Side-chain changes in a minibinder against an IraD/Gp25-like protein

The starting design is a 92-residue helical minibinder that lays its first two helices against a largely helical face of its target, an IraD/Gp25-like domain-containing protein from Oceanospirillum.

Target sequence: MKAGLLRRLNDDVLQGDIEALAALLALQLQDLLNVRAGSCLSNLELGLPAISPVQLQGDTVQSQRLAKVIQLQVSRFEPRLQQSEVVAEGDKQGVMLFTLKSFFEQRYERYQAKYQIRIDSDSRVAVLCTGLQSIGPAHR

Starting design: MSLSEEISKIVLEILNALLLVIEKYMGLDEEPVIEFARAMRELMSSDPEGFEEIKRFKELLDQAESDEEKYKIYLEMKEFIEERLKELEEEQ

Predicted complex (target, then binder):
Amino acid sequence: MKAGLLRRLNDDVLQGDIEALAALLALQLQDLLNVRAGSCLSNLELGLPAISPVQLQGDTVQSQRLAKVIQLQVSRFEPRLQQSEVVAEGDKQGVMLFTLKSFFEQRYERYQAKYQIRIDSDSRVAVLCTGLQSIGPAHR
Amino acid sequence: MSLSEEISKIVLEILNALLLVIEKYMGLDEEPVIEFARAMRELMSSDPEGFEEIKRFKELLDQAESDEEKYKIYLEMKEFIEERLKELEEEQ
Repeated sequence: MKAGLLRRLNDDVLQGDIEALAALLALQLQDLLNVRAGSCLSNLELGLPAISPVQLQGDTVQSQRLAKVIQLQVSRFEPRLQQSEVVAEGDKQGVMLFTLKSFFEQRYERYQAKYQIRIDSDSRVAVLCTGLQSIGPAHR
Repeated sequence: MSLSEEISKIVLEILNALLLVIEKYMGLDEEPVIEFARAMRELMSSDPEGFEEIKRFKELLDQAESDEEKYKIYLEMKEFIEERLKELEEEQ
């Protein structure tokens, strides 16, 4: 086995760590965003209001307000995600779509992660990691 | 799309399909998920036959109709990866 091949295998293992962490964060965000506001008595600031996509259909202002609420929930309750920005992508067939862009640091590297946030007609939230990119070394 | 980017997409898609099922049946601990992703990526990078088999497992996951089915596929996939990586190590 040549040294170059062994080094490439080690780099691939480290990339697997980052992929796993990005996907685990999506699931944690999904759990976070499925909490109804006021349902956790030990933390009354946690959770989204009950929201129906039908109630918000075609209402750009309310969709943008919801994007801001999601952004604040992520920023407050998922500290591993830095500089989170959430944009409403509109609704489609009674499903609201949002894009979350955020950064996290792992092992002195900085990554940009993208998540799709979907809220269906039953107000259930799904979060999937849809993009992951290294953007260089983390500073100190 | 590079091979590393293709592997990354497949790993993320598999994890997206499995994490809720893993949480349901085993609880969610980060280390086992990280170890699974590491092993999957290592096999896909080092063994073309392993890469094709991981893609076949992904197709099975896409067709699965229940969480129980997905969990069984996860267990089979994990065992396959571990055994295949052990075989590759012994060949070297």

Binder helix 1 runs from target Glu19 across Ala20, Ala23, Leu24 and Leu27, and touches a strand at Leu128 and Cys129. Helix 2 shares Ala20 and Leu24 and forms salt bridges with target Asp12, Asp17, Glu19 and Arg80. All structures and binding outcomes here come from computation, not experiment. Each candidate is compared with the parent, the best design up to that point.

The first candidate combines Leu15Gln, Asn16Tyr and Leu28Pro, which sharply lower predicted affinity. In the parent, Leu15 covers target Ala20 and Ala23, Asn16 hydrogen-bonds to the target's Cys129 backbone, and loop residue Leu28 touches target Leu27. The candidate has no reliable pose, so lost packing and a lost hydrogen bond are only possible explanations.

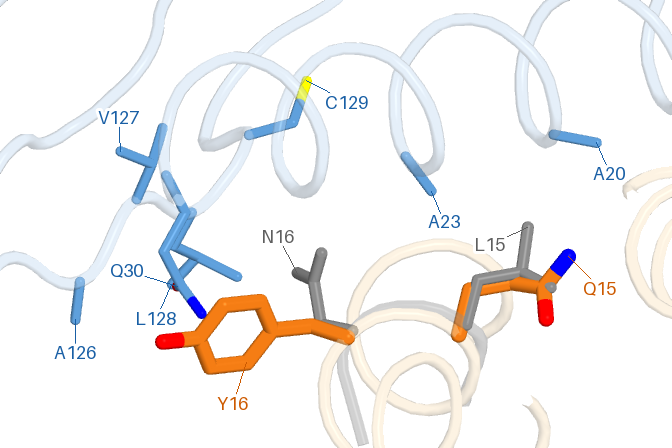
Asn16Tyr and Leu15Gln near target Ala20, Ala23, Leu128 and Cys129, with old side chains gray, new ones orange and target residues blue. Only one of the repeated predictions is pictured each time, with dashes for its possible hydrogen bonds; the description keeps to bonds found in a majority of the models.

With Leu15Ile and Gln92Arg, predicted affinity decreases steeply. Isoleucine branches nearer the backbone than leucine and may fit the target's alanines poorly, although the loss of terminal Gln92, which touched target Met1, could also contribute.

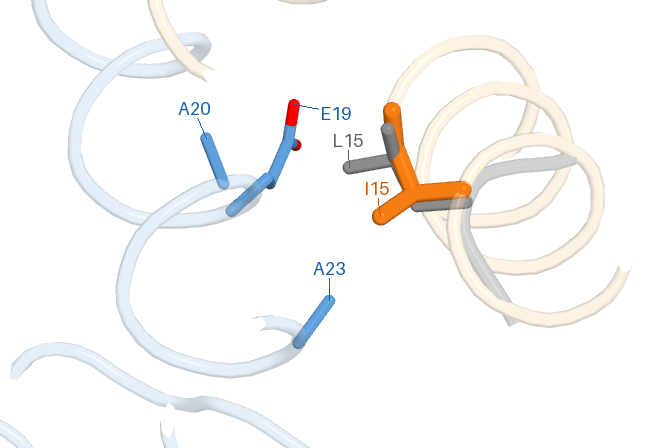
Leu15Ile overlaid on the parent's pose, beside target Glu19, Ala20 and Ala23.

Relative to the parent, Leu12Ala with Leu20Phe probably binds much worse. Alanine may be too short to span target Glu19 and Cys129 as Leu12 did, and phenylalanine too bulky against target Leu27.

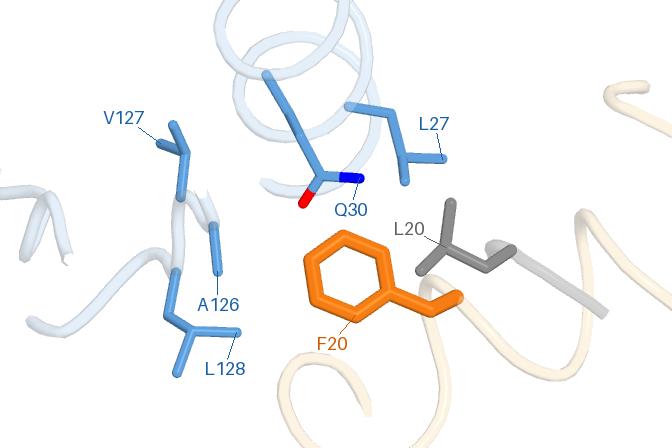
Leu20Phe beside target Leu27, Gln30 and Leu128.

The binder bearing Ser8Thr, Glu23Arg and Ser45Lys is predicted to outperform the parent. Thr8 keeps the hydrogen bond to target Glu19 and adds packing against it and Leu132. Glu23 placed a negative charge near target Asp31, whereas Arg23 forms a salt bridge there and lies against Leu27. Lys45 loses serine's contact with target Asp12. Turning repulsion into attraction is a plausible cause, though not isolated, and all three changes are carried forward.

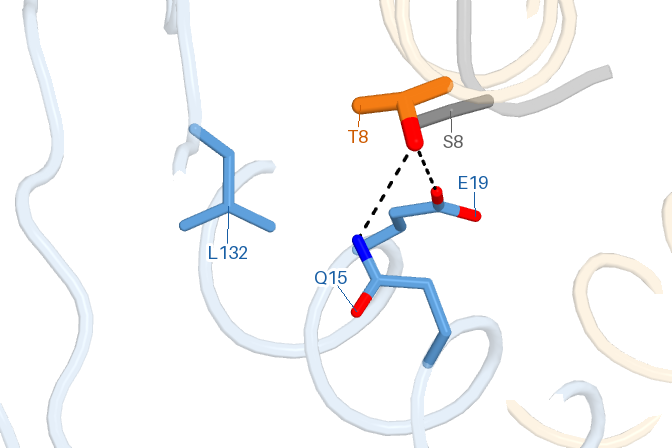
Ser8Thr beside target Gln15, Glu19 and Leu132.

Against this new parent, Val11His, Arg23His and Arg41Asn greatly lower predicted affinity. Val11 packs against target Glu19, while the arginines pair with target Asp31 and Glu19. Their shorter, largely neutral replacements would presumably sustain neither salt bridge.

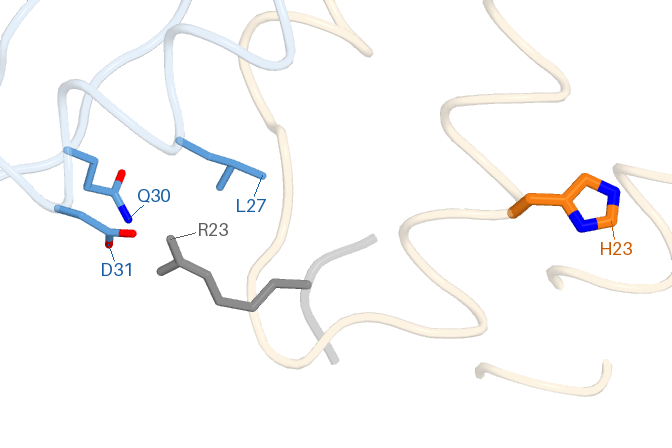
Arg23His overlaid on the parent's pose, near target Leu27, Gln30 and Asp31.

For Leu15Phe with Glu30Phe, modelled affinity falls far. Leu15 sits against target Glu19, Ala20 and Ala23, and Glu30, on helix 2, against target Leu24. No dependable pose emerges, and the rings may be too large for these sites.

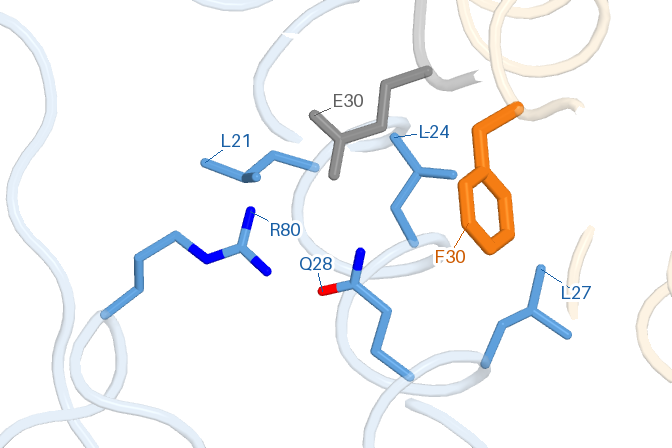
Glu30Phe near target Leu24, Gln28 and Arg80.

A candidate with Thr8Tyr, Leu12Trp and Arg23Lys probably binds far worse than the parent. Thr8 and Leu12 both meet target Glu19, where two large rings could crowd each other. Lysine preserves the charge facing target Asp31, so its part is unclear.

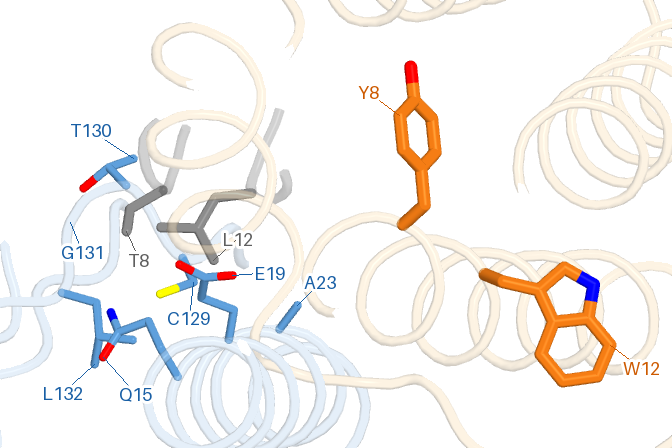
Leu12Trp and Thr8Tyr overlaid on the parent's pose, near target Glu19, Cys129 and Leu132.

The binder carrying Leu19Ser and Ala37Phe is expected to underperform badly. Leu19 covers target Ala23, and Ala37 faces target Ala20. Serine may leave a gap at one site while phenylalanine overfills the other.

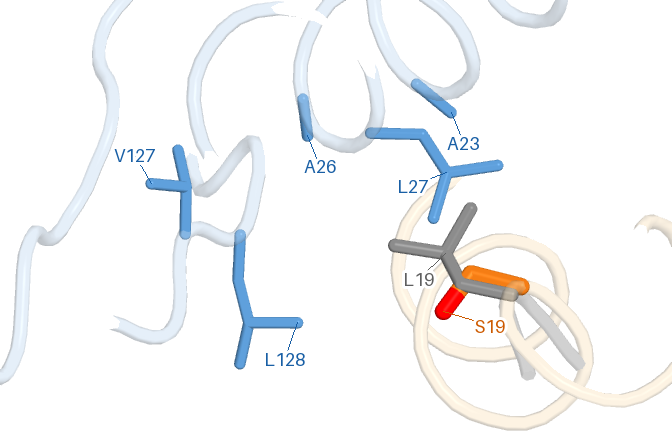
Leu19Ser overlaid on the parent's pose, near target Ala23, Ala26 and Leu27.

Together, Leu12Tyr and Arg38Met lower computed affinity substantially. Tyrosine may not fit between target Glu19 and Cys129. Methionine could imitate the packing of Arg38 on target Val13, but offers no charge to this acidic neighbourhood.

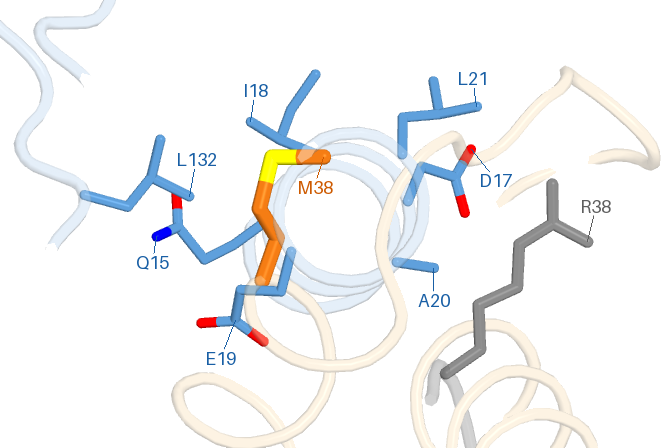
Arg38Met overlaid on the parent's pose, near target Gln15, Asp17 and Glu19.

The predicted affinity of the Asn16Trp and Val33Phe candidate drops markedly. Asn16 rests on target Leu128 and bonds to the Cys129 backbone, a geometry tryptophan is unlikely to reproduce. Phenylalanine also adds bulk where Val33 already reaches target Leu24.

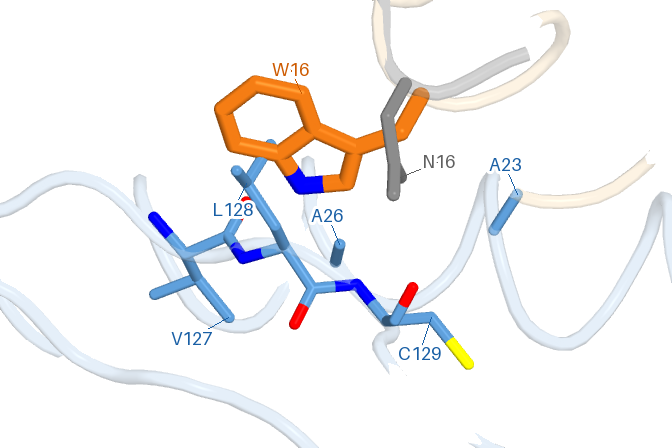
Asn16Trp overlaid on the parent's pose, beside target Val127, Leu128 and Cys129.

Arg41Met with Glu89Asp probably binds much less well than the parent. Glu89, on helix 4, makes no lasting target contact, so the likelier cause is position 41, where methionine cannot form the salt bridge to target Glu19.

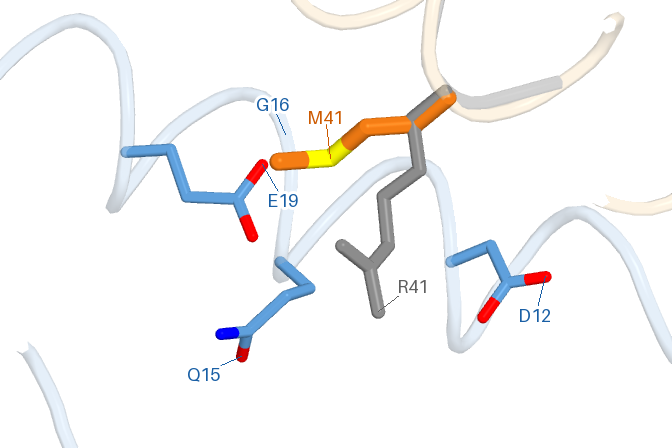
Arg41Met overlaid on the parent's pose, near target Asp12, Gln15 and Glu19.

The binder bearing Glu30Ala, Ala37Val and Arg41Ser falls well short of the parent in the predictions. The bridge to target Glu19 is again forfeited, which may suffice, but these helix 2 changes also reduce bulk against target Leu24 and add it opposite Ala20.

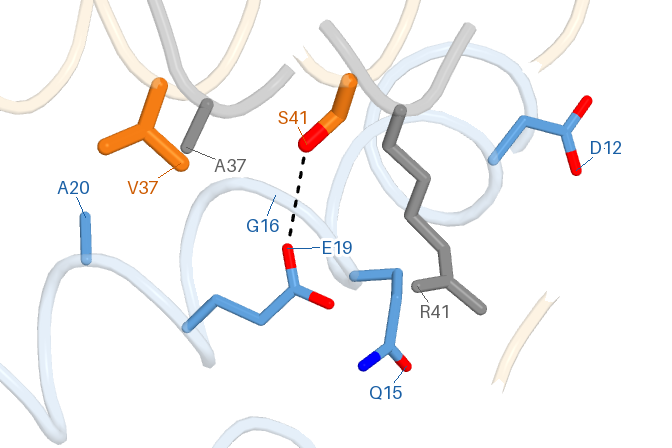
Arg41Ser and Ala37Val near target Gly16, Glu19 and Ala20.

With the parent as baseline, Leu12Ile and Ser46Lys raise predicted affinity. Ile12 retains leucine's contacts with target Glu19 and Cys129 and also reaches Leu132. Neither residue at position 46 holds a target contact, which points to better packing at 12, though lysine may help on this acidic face. Both changes are carried forward.

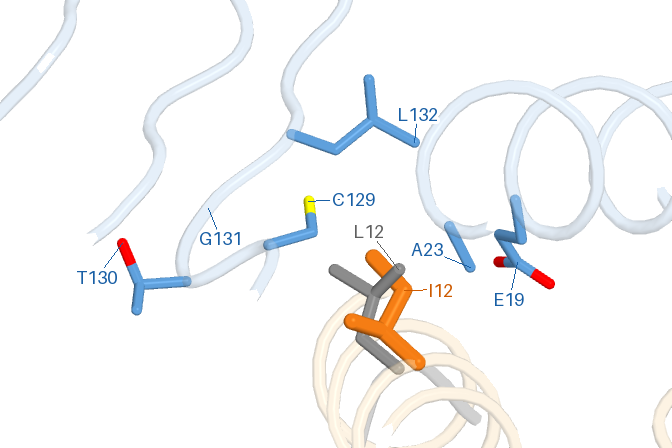
Leu12Ile beside target Glu19, Cys129 and Leu132.

With Leu20Phe, Arg23Glu and Val33Leu, expected affinity decreases greatly. Glutamate restores the negative charge that faced target Asp31 at the start, and the other changes enlarge side chains already touching target Leu27 and Leu24. Repulsion and crowding may both be involved.

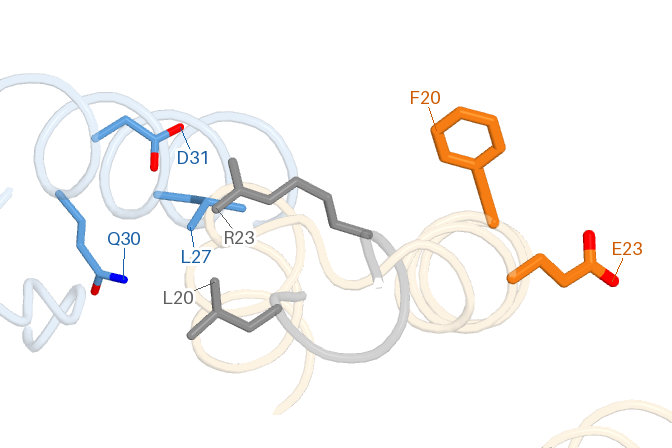
Leu20Phe and Arg23Glu overlaid on the parent's pose, near target Leu27, Gln30 and Asp31.

Relative to the parent, Val11His with Ala37Asn probably binds far more weakly. Val11 lies against target Glu19, and Ala37 only grazes target Gly16 and Ala20. Larger polar groups may be hard to bury in either place.

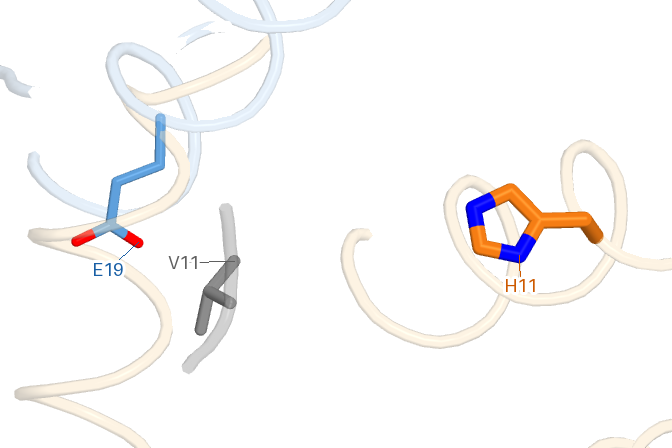
Val11His overlaid on the parent's pose, beside target Glu19.

The binder with Asn16His and Glu30Lys is modelled as greatly underperforming the parent. Histidine can hydrogen-bond, but its ring may miss the target's Cys129 backbone. Lysine reverses the charge beside target Leu24, near the target's Arg80, which Glu30 paired with in the starting design.

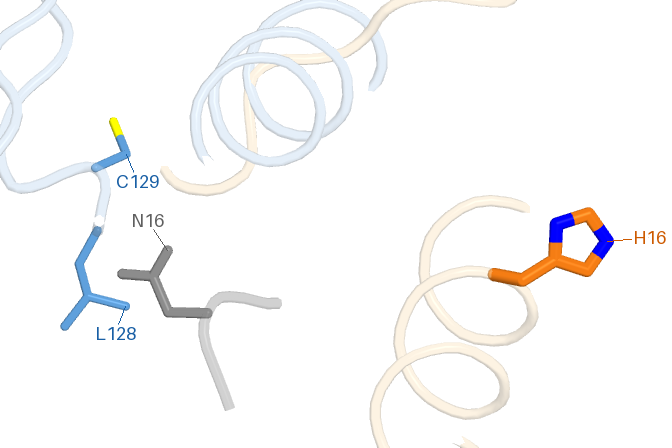
Asn16His overlaid on the parent's pose, beside target Leu128 and Cys129.

Leu20Glu, Val33Ala and Arg41Met together lower predicted affinity severely. They put a charge against hydrophobic target Leu27, shorten the side chain facing Leu24, and remove the arginine that engages target Gln15 and Glu19. Any of these could be responsible.

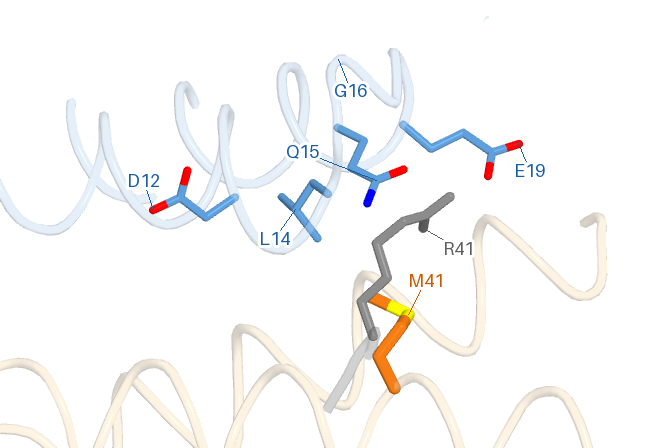
Arg41Met near target Gln15, Gly16 and Glu19.

For Ala39Ser with Lys45Ser, predicted affinity increases. Position 39 has no sustained target contact before or after. Lys45 has acquired a salt bridge to target Asp12 in the parent, and serine only brushes that residue, while binder Glu30 gains a hydrogen bond to target Gln28. The local contacts do not explain the improvement. Both changes are kept.

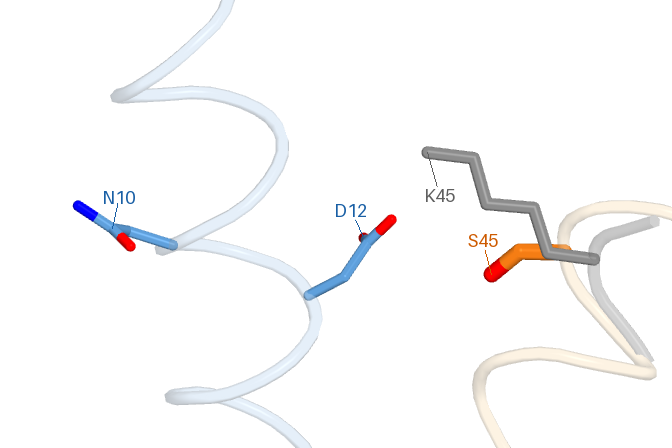
Lys45Ser beside target Asn10 and Asp12.

This candidate is the best overall, with a confidently modelled interface and far better predicted binding than the start. It carries Ser8Thr, Leu12Ile, Glu23Arg, Ala39Ser and Ser46Lys, with position 45 back to serine.

Final design: MSLSEEITKIVIEILNALLLVIRKYMGLDEEPVIEFARSMRELMSKDPEGFEEIKRFKELLDQAESDEEKYKIYLEMKEFIEERLKELEEEQ

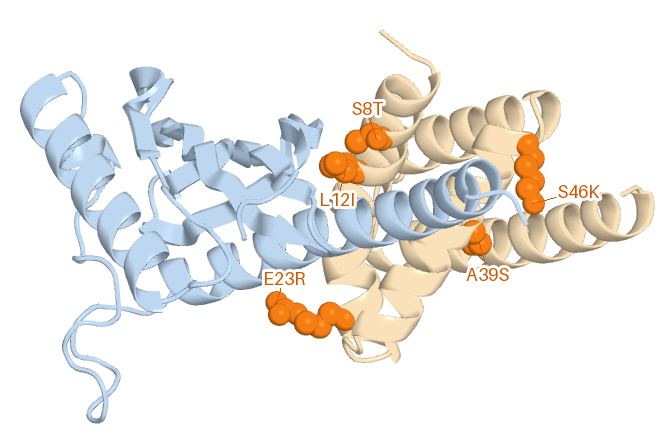
The final complex, with the target pale blue, the binder pale orange and side chains that differ from the start as orange spheres.

Because changes always came in groups, this target's preferences are inferences. The predictions favor a moderately sized aliphatic core: binder Leu15, Leu19, Leu20, Leu28 and Val33 over target Ala23, Leu24 and Leu27, with small Ala37 opposite Ala20. Around target Glu19 and Leu132 they favor the compact, branched Thr8, Val11 and Ile12. They also favor well-placed polar groups, with Asn16 at the target's Cys129 backbone, Glu30 at Gln28, and arginines at 23, 38 and 41 paired with target Asp31, Asp17 and Glu19. A salt bridge from position 45 to target Asp12 appears dispensable. They disfavor aromatic rings at the packed positions, shrinking the core or making it polar, an acid facing target Asp31, and the loss of Arg41.